Design review of an antibody Fv against a Pseudonocardia ANTAR domain-containing protein

Target sequence: MAGTLVDLGPARENGAATDEDLRARVEQLESALRSRPVIEQAKGMLMQSQRCTEDAAFRLLIGISQAVNRKLRDIAAEIVDSLSAGQPIPEDAARALAAERAQAARRDGDGAPRR

Starting Fv: VH: DVQLQESGPSLVKPSQTLSLTCSVTGDSSSIDSVSWIRKFPGNRLEYMGFVEDDGVTLYNPSLKSRISITRDTSKNQYYLDLNSVTTEDTATYYCANRPPYYWGQGTLVTVSA VL: DIVLTQSPATLSVTPGNSVSLSCRASQSVEDFLHWYQQKSHESPRLLIKYASTRHSGIPSRFSGSGSGTDFTLSINSVETEDFGMYFCQQQRGALITFGGGTKLEIK

Predicted starting complex, target first:
Amino acid sequence: MAGTLVDLGPARENGAATDEDLRARVEQLESALRSRPVIEQAKGMLMQSQRCTEDAAFRLLIGISQAVNRKLRDIAAEIVDSLSAGQPIPEDAARALAAERAQAARRDGDGAPRR
Amino acid sequence: DVQLQESGPSLVKPSQTLSLTCSVTGDSSSIDSVSWIRKFPGNRLEYMGFVEDDGVTLYNPSLKSRISITRDTSKNQYYLDLNSVTTEDTATYYCANRPPYYWGQGTLVTVSA
Amino acid sequence: DIVLTQSPATLSVTPGNSVSLSCRASQSVEDFLHWYQQKSHESPRLLIKYASTRHSGIPSRFSGSGSGTDFTLSINSVETEDFGMYFCQQQRGALITFGGGTKLEIK
Repeated sequence: MAGTLVDLGPARENGAATDEDLRARVEQLESALRSRPVIEQAKGMLMQSQRCTEDAAFRLLIGISQAVNRKLRDIAAEIVDSLSAGQPIPEDAARALAAERAQAARRDGDGAPRR
Repeated sequence: DVQLQESGPSLVKPSQTLSLTCSVTGDSSSIDSVSWIRKFPGNRLEYMGFVEDDGVTLYNPSLKSRISITRDTSKNQYYLDLNSVTTEDTATYYCANRPPYYWGQGTLVTVSA
Repeated sequence: DIVLTQSPATLSVTPGNSVSLSCRASQSVEDFLHWYQQKSHESPRLLIKYASTRHSGIPSRFSGSGSGTDFTLSINSVETEDFGMYFCQQQRGALITFGGGTKLEIK
């Protein structure tokens, strides 16, 4: 699974880029960049706690977000706050994390398991 | 209630960029993420990606090099741009909330020479 | 990607009879599976969320069951308005995916 935190994509060709269009793209980029630090912190904490790659940690975060219908930034912030305070994350997010880890481990071990 | 409506051209030539707009009306404050989904001839559905109201996006990896999903929250509009289209991109395109419980009416885009 | 396989591809039924539609996932999606109906020239309509919870306004003749990898949508006493396409959709994985659909048609 490949995803991105910030992606403006190619410029729109059918509509002429207006000053308003460019401002909207800048605002989207700036807003996503404000969310990026907490998301990167959550990825790092998950990499350590789950002993997984950065891509696997990102897939875990996205999977939790999809399963509990919450924005990625908000899930990331809860994970960072809980783990920093030594407290458990919310139960529904913990169940989603455990299930996503099982799915991510299957993707990462896409061969027969080794002893 | 919230309503989503797709708009844009119905015919696009190969190698051009397909650009669509999703307009959100009604109780738009309940929408914090918009998804784009397409249905090919033969009824196959493909989730293309989403954008959150803070600008965070996720794209289907099959489209990553060609797709852009953006938003203008002051207009309650969301945009899909798909570059370098081929006839295989002919489909009905929908916007929806996330998860995609509520869908727009859809707009058929045909890619042909 | 989590692949959803729906069967049968086409199901012919006489109105008044009951049917079951199958959706199988390539890996467990727990209960994070939804069912949609799409009639000709309409957009998809959510029927069942989380495997078994009917969405608001959906008639009780629709019901869903299953968990993990095997799911069933049941339509008790099919009505003429029920003919059309039915899709399952999962949101357990990072990428949302849909099944290939089952066409419900009059026999």

The site on this ANTAR domain-containing protein centres on a helix carrying I62, S65, Q66 and A67, the loop N69, R70 and K71, and the adjoining L72. Other helices contribute Q28, A32, S35, A96 and A99. Binder residues are marked HC for the heavy chain or LC for the light chain, and unmarked residues belong to the target. Numbering is sequential along each chain and follows no antibody scheme.

At the start, CDR-H2 meets I62, K71 and L72, CDR-H3 reaches S65, Q66 and N69, and the light chain spans from I62 and N69 to A99. All structures and binding changes here come from computational prediction, with no laboratory measurement. Each step is made on, and compared with, the baseline, meaning the best design up to that point.

Step 1, HC L58F, gives a better predicted binder. This CDR-H2 position rests against I62 both as leucine and as phenylalanine. Since the partner is unchanged, the gain plausibly comes from a broad aromatic ring covering that hydrophobic side chain more fully. The replacement enters the baseline.

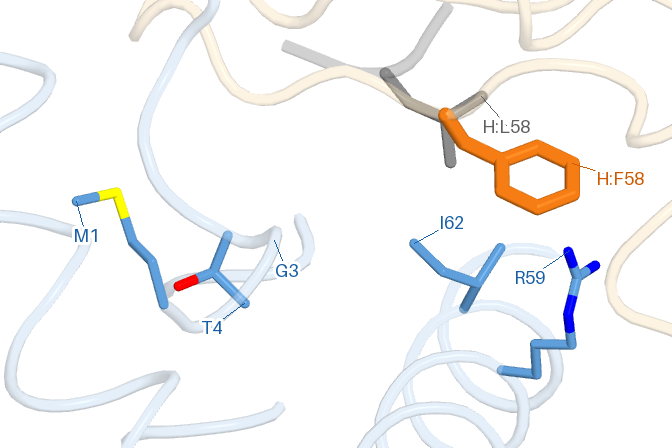
HC L58F near target R59 and I62, with the old side chain in gray, the new one in orange and target residues in blue. In every panel, a dashed line is a polar contact in that particular model; the text goes by what most predictions agree on, which may be fewer bonds.

Step 2, LC E30Y/F32Y, is superior by the score. In CDR-L1, LC E30 only grazes R95 and A99, whereas LC Y30 packs against A99. LC Y32 keeps the old ring's contact with A67 and adds A96. New hydrogen bonds also join HC Y101 to N69 and LC Y50 to the A67 backbone. Alanines leave a shallow, nonpolar helix surface that may suit flat rings, although neither tyrosine can be credited separately. Both are carried forward.

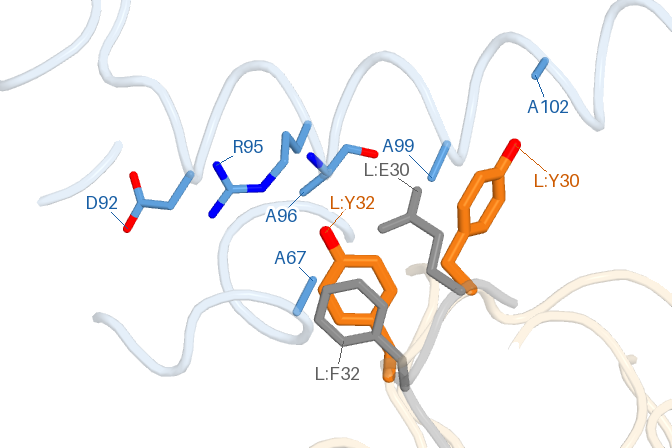
LC E30Y/F32Y with target A67, R95, A96 and A99.

In step 3, HC D32Y/P99A makes a poorer predicted binder. HC Y32 in CDR-H1 still lies against K71 but lacks the aspartate's complementary charge. In CDR-H3, HC A99 scarcely reaches N69, which the proline packs against, and the hydrogen bond from HC Y101 to N69 disappears. Either replacement could be responsible, and neither is kept.

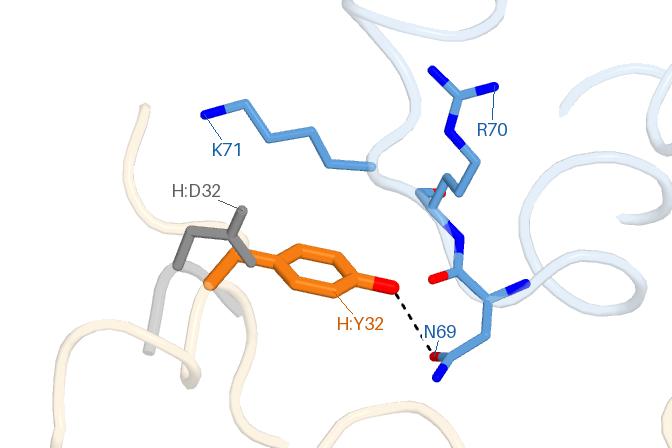
HC D32Y beside target N69, R70 and K71.

Step 4 is HC D32P/Y101F, which is far inferior by the score. HC P32 stays in contact with K71, but HC F101 has no hydroxyl with which to bond to N69. The rest of CDR-H3 adjusts: HC P99 comes off N69, and HC R98 exchanges its bonds to S65 and Q66 for packing against N69. The missing hydroxyl, the lost charge and proline's backbone constraint may all contribute. The baseline stands.

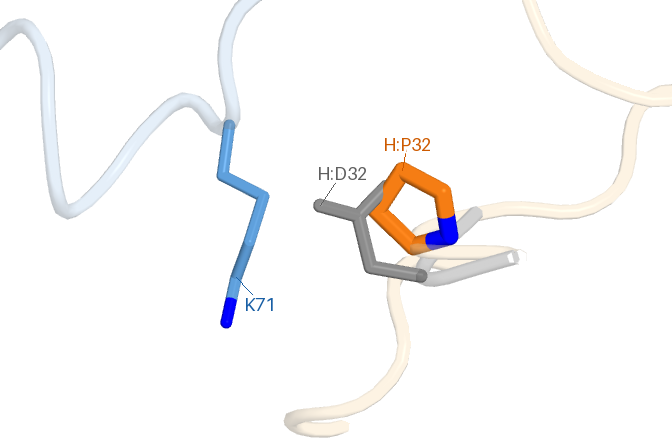
HC D32P next to target K71.

With HC R98S alone, step 5 yields a much poorer predicted binder and is discarded. The arginine hydrogen-bonds to S65 and Q66, while the short serine only brushes N69. Packing is also lost between HC D32 and K71, HC F50 and Q66, and HC E52 and L72. This suggests that the long, charged CDR-H3 side chain helps seat the neighbouring loops as well.

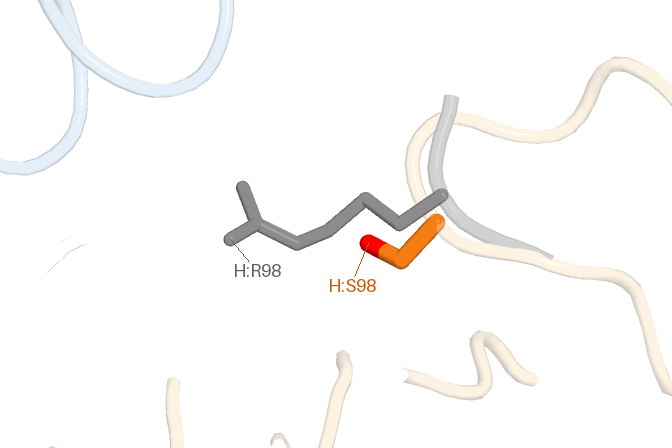
HC R98S, with the old binder laid onto the new pose and no target residue near enough to draw.

Step 6, HC P99L, leaves the score about level. Leucine preserves the packing against N69 and adds a hydrogen bond to it through the backbone. HC R98 moves from S65 and Q66 to N69 and the R70 backbone, while HC Y101 loses its bond to N69. Gains and losses appear to cancel, and the baseline keeps its proline.

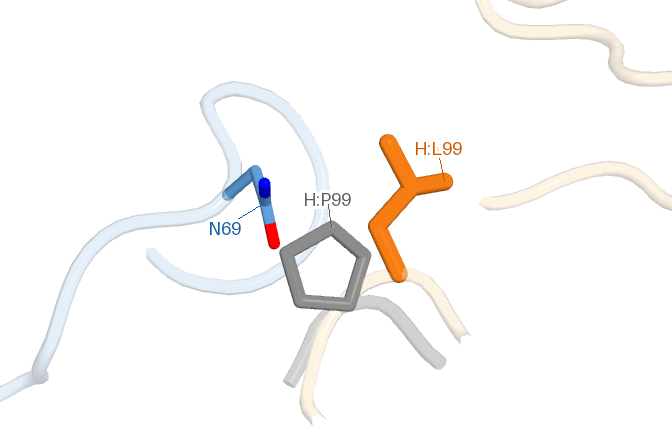
HC P99L beside target N69.

LC S28P, in step 7, also makes no appreciable difference to predicted binding. Proline in this CDR-L1 position settles against Q103, which serine hardly meets. However, LC Q27 loses a hydrogen bond to Q103, and LC R92 loses one to the A99 backbone. The exchange seems even and is not adopted.

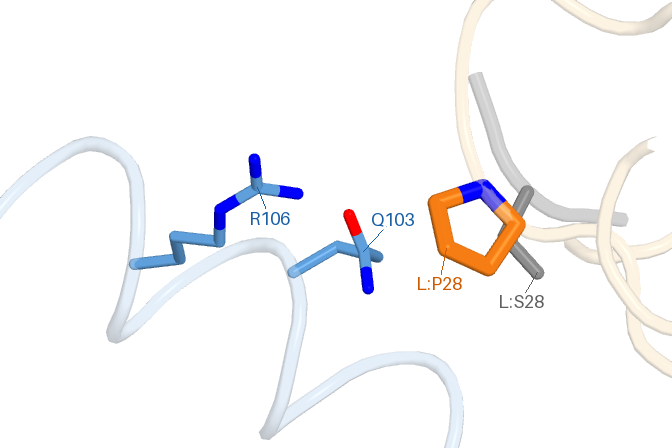
LC S28P with target Q103 and R106.

Step 8 combines HC Y59L/P99G and is superior by the score. HC position 59, in CDR-H2, has no lasting target contact before or after, and HC G99 touches N69 less than proline does, so direct contacts do not explain the gain. The pose shifts: HC D54 meets K71 as HC D32 withdraws, the backbone of framework residue HC T73 bonds to Q28, and HC R98 gives up its bonds to S65 and Q66 to lie against N69. Glycine's flexibility may permit this seating, but its effect is not separated from the leucine's. Both replacements join the baseline.

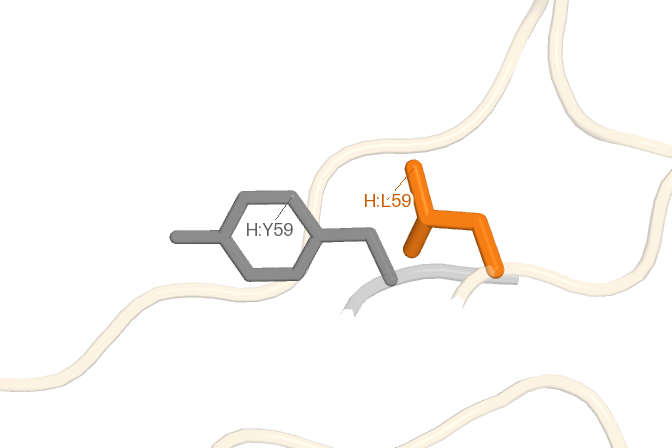
HC Y59L, with no target residue close enough to be shown.

Step 9, HC D53E with LC Q91D, produces a much poorer predicted binder. The longer acid in CDR-H2 retains the salt bridge to K71. In CDR-L3, LC D91 still packs against Q66 but loses the glutamine's hydrogen bonds to N69 and the Q66 backbone, forming a backbone-to-backbone bond with A67 instead. The pose moves, and HC T73 loses its bonds to Q28. A negative charge may be costly in this closely packed, uncharged spot, though the extra length of HC E53 could also matter. Both are dropped.

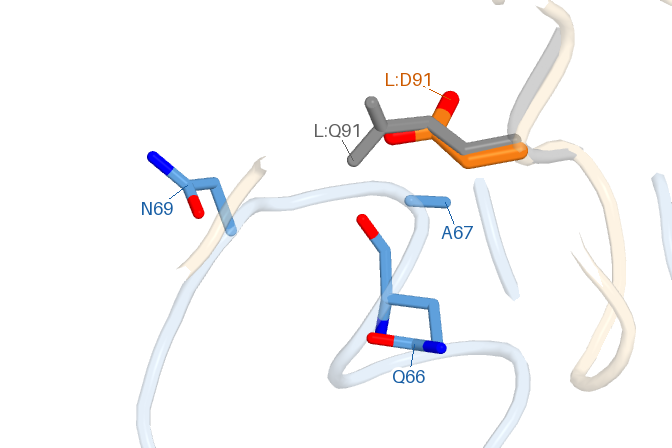
LC Q91D with target Q66, A67 and N69.

In step 10, HC F50Y/E52Y is far inferior by the score. In the baseline's CDR-H2, HC F50 lies against I62 and Q66, while HC E52 rests on K71 and bonds to the L72 backbone. The variant cannot be placed reliably on the target, so its contacts are unknown. Added bulk and the loss of an acid near K71 are possible causes only. The baseline is unchanged.

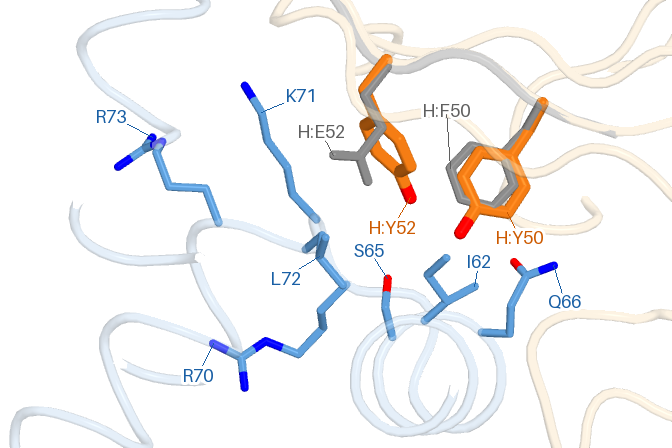
HC F50Y/E52Y laid onto the earlier design's pose, with target I62, Q66, K71 and L72.

Step 11, LC Q91S, is comparable to the baseline as a predicted binder and is not retained. Serine gives up the glutamine's contacts with Q66 and N69 and forms the same backbone bond to A67 as the aspartate in step 9. A new bond from the HC G99 backbone to N69 and packing of LC I96 against Q66 may compensate. The glutamine's bonds thus seem dispensable, and their loss alone is unlikely to explain step 9.

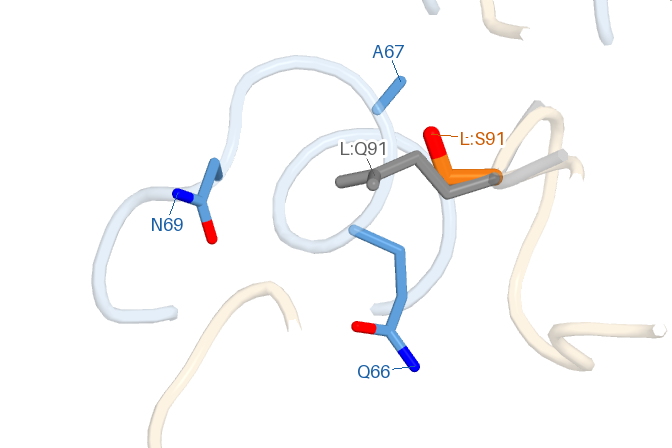
LC Q91S with target Q66, A67 and N69.

Step 12 pairs HC Y101H with LC R92K and gives a poorer predicted binder. Histidine makes only glancing contact with N69, losing the tyrosine's hydrogen bond. LC K92 in CDR-L3 packs against A99 and Q103 as arginine does, but places its positive charge near R106. The lost bond, the repulsion or both could account for the decline, and the pair is set aside.

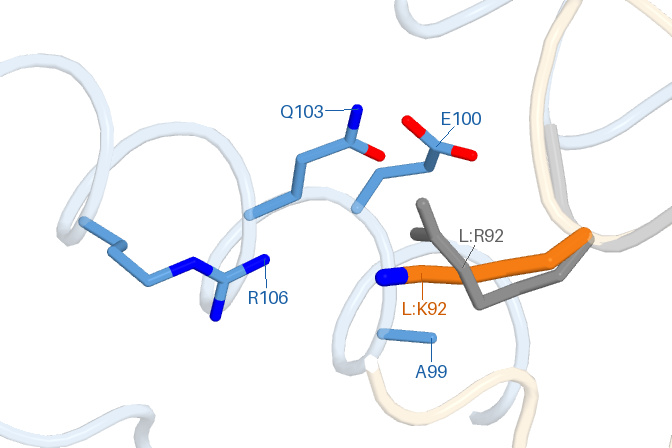
LC R92K among target A99, E100, Q103 and R106.

LC Y50N/I96S, step 13, is inferior by the score. LC Y50 in CDR-L2 bonds to both N69 and the A67 backbone, and LC I96 in CDR-L3 lightly touches Q66. Neither smaller residue holds a target contact, and LC Q91 also loses its bonds to Q66 and N69. The shorter side chains probably leave the centre of the site less supported. Neither goes forward.

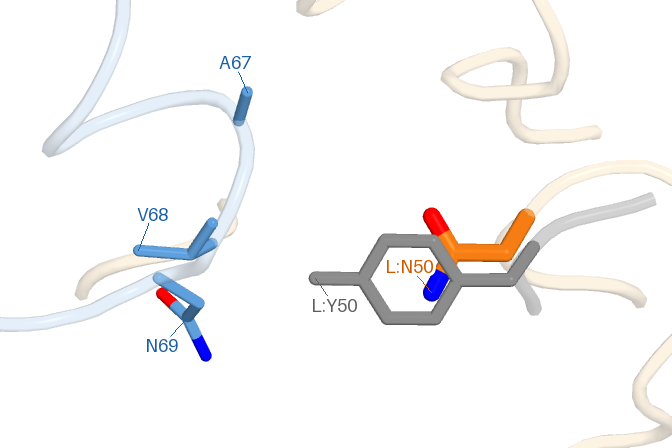
LC Y50N near target A67, V68 and N69.

Step 14, HC D32G with LC D31L, is a much poorer predicted binder. Glycine removes only a marginal contact with K71, while leucine in CDR-L1 abolishes the salt bridge to R95 and finds no new partner. LC Y50 and LC Q91 both lose their bonds to N69. The salt bridge is the clearest direct loss, but glycine could also loosen CDR-H1. Both aspartates stay.

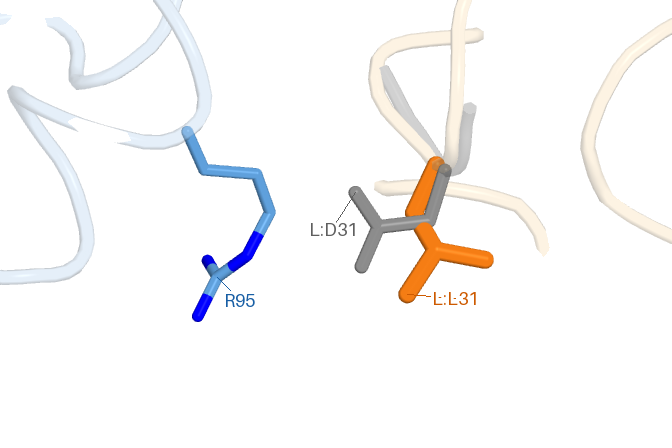
LC D31L beside target R95.

In step 15, LC Y32F/Y50M is inferior by the score. LC F32 maintains the packing against A67 and A96 and adds R95, but LC M50 loses the tyrosine's bonds to A67 and N69 and makes no stable contact. As in step 13, the decline is consistent with a need for a hydroxyl held out on a rigid ring. New framework contacts, including a salt bridge from HC D81 to R12, evidently do not make up the difference, and the baseline holds.

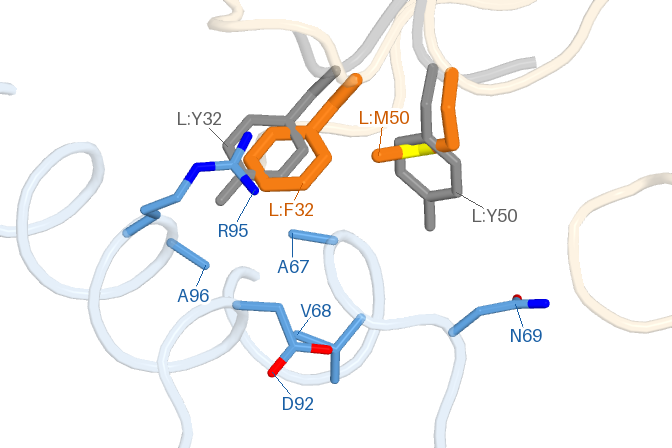
LC Y32F/Y50M with target A67, N69, R95 and A96.

Step 16, HC F50L/G99T, results in a poorer predicted binder. Where the phenylalanine covers I62 and Q66, leucine only skims Q66. HC T99 improves on glycine's faint contact by bonding to N69 through both backbone and side chain, yet the pose shifts and HC R98 loses its hold on R70 and K71. The added bonds appear not to repay the lost packing and altered seating. Neither replacement is kept.

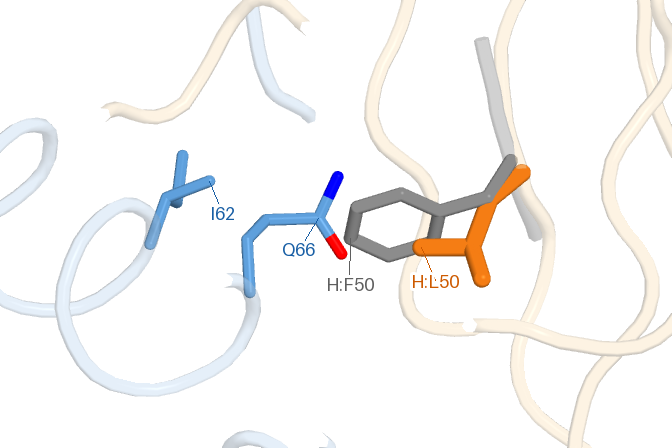
HC F50L with target I62 and Q66.

Step 17, LC G93R, is inferior by the score. Glycine in CDR-L3 bonds to E100 through its backbone. Arginine replaces that bond with a salt bridge to E100 and packs against E100 and Q103, but it also approaches R107. Repulsion there, or the loss of a backbone shape that glycine allows, may outweigh the salt bridge. The glycine remains.

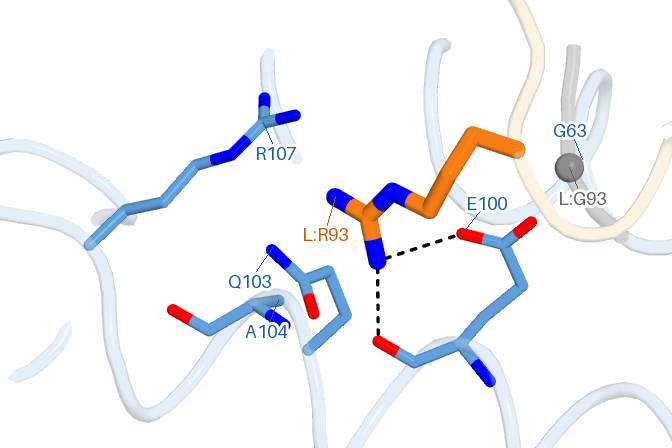
LC G93R near target E100, Q103 and R107.

The best design is the baseline set in step 8, carrying HC L58F/Y59L/P99G and LC E30Y/F32Y. It is a far better predicted binder than the starting Fv, and its interface is modelled with confidence.

Final Fv: VH: DVQLQESGPSLVKPSQTLSLTCSVTGDSSSIDSVSWIRKFPGNRLEYMGFVEDDGVTFLNPSLKSRISITRDTSKNQYYLDLNSVTTEDTATYYCANRGPYYWGQGTLVTVSA VL: DIVLTQSPATLSVTPGNSVSLSCRASQSVYDYLHWYQQKSHESPRLLIKYASTRHSGIPSRFSGSGSGTDFTLSINSVETEDFGMYFCQQQRGALITFGGGTKLEIK

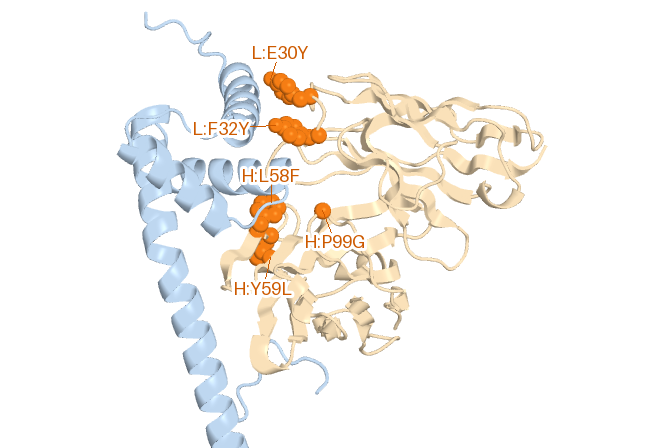
The final complex, with the target in pale blue, the binder in pale orange and side chains that differ from the start as orange spheres.

Against this target, the predictions favor aromatic rings on the nonpolar helix surfaces: phenylalanines at HC 50 and HC 58 over I62, and tyrosines at LC 30 and LC 32 over A67, A96 and A99. At the loop from N69 to K71, they favor the long arginine at HC 98, with tyrosine hydroxyls at HC 101 and LC 50 reaching N69. Acids complement the target's basic residues, with HC E52, HC D53 and HC D54 around K71 and LC D31 opposite R95. The evidence is most direct for HC F58, HC R98 and the glycine at LC 93, each tested by a single replacement. The other preferences rest on paired replacements or on modelled contacts alone.

The predictions leave some latitude, accepting proline at LC 28, serine at LC 91 and leucine at HC 99, although the best design has glycine at HC 99 together with HC L59. They disfavor cutting HC R98 down to serine, stripping the hydroxyls that reach N69, removing the acid facing R95 and bringing positive charge close to R106 or R107. Tyrosines introduced together at HC 50 and HC 52 are also to be avoided. A new hydrogen bond or salt bridge does not by itself improve predicted binding here, so each should be weighed against the contacts it displaces.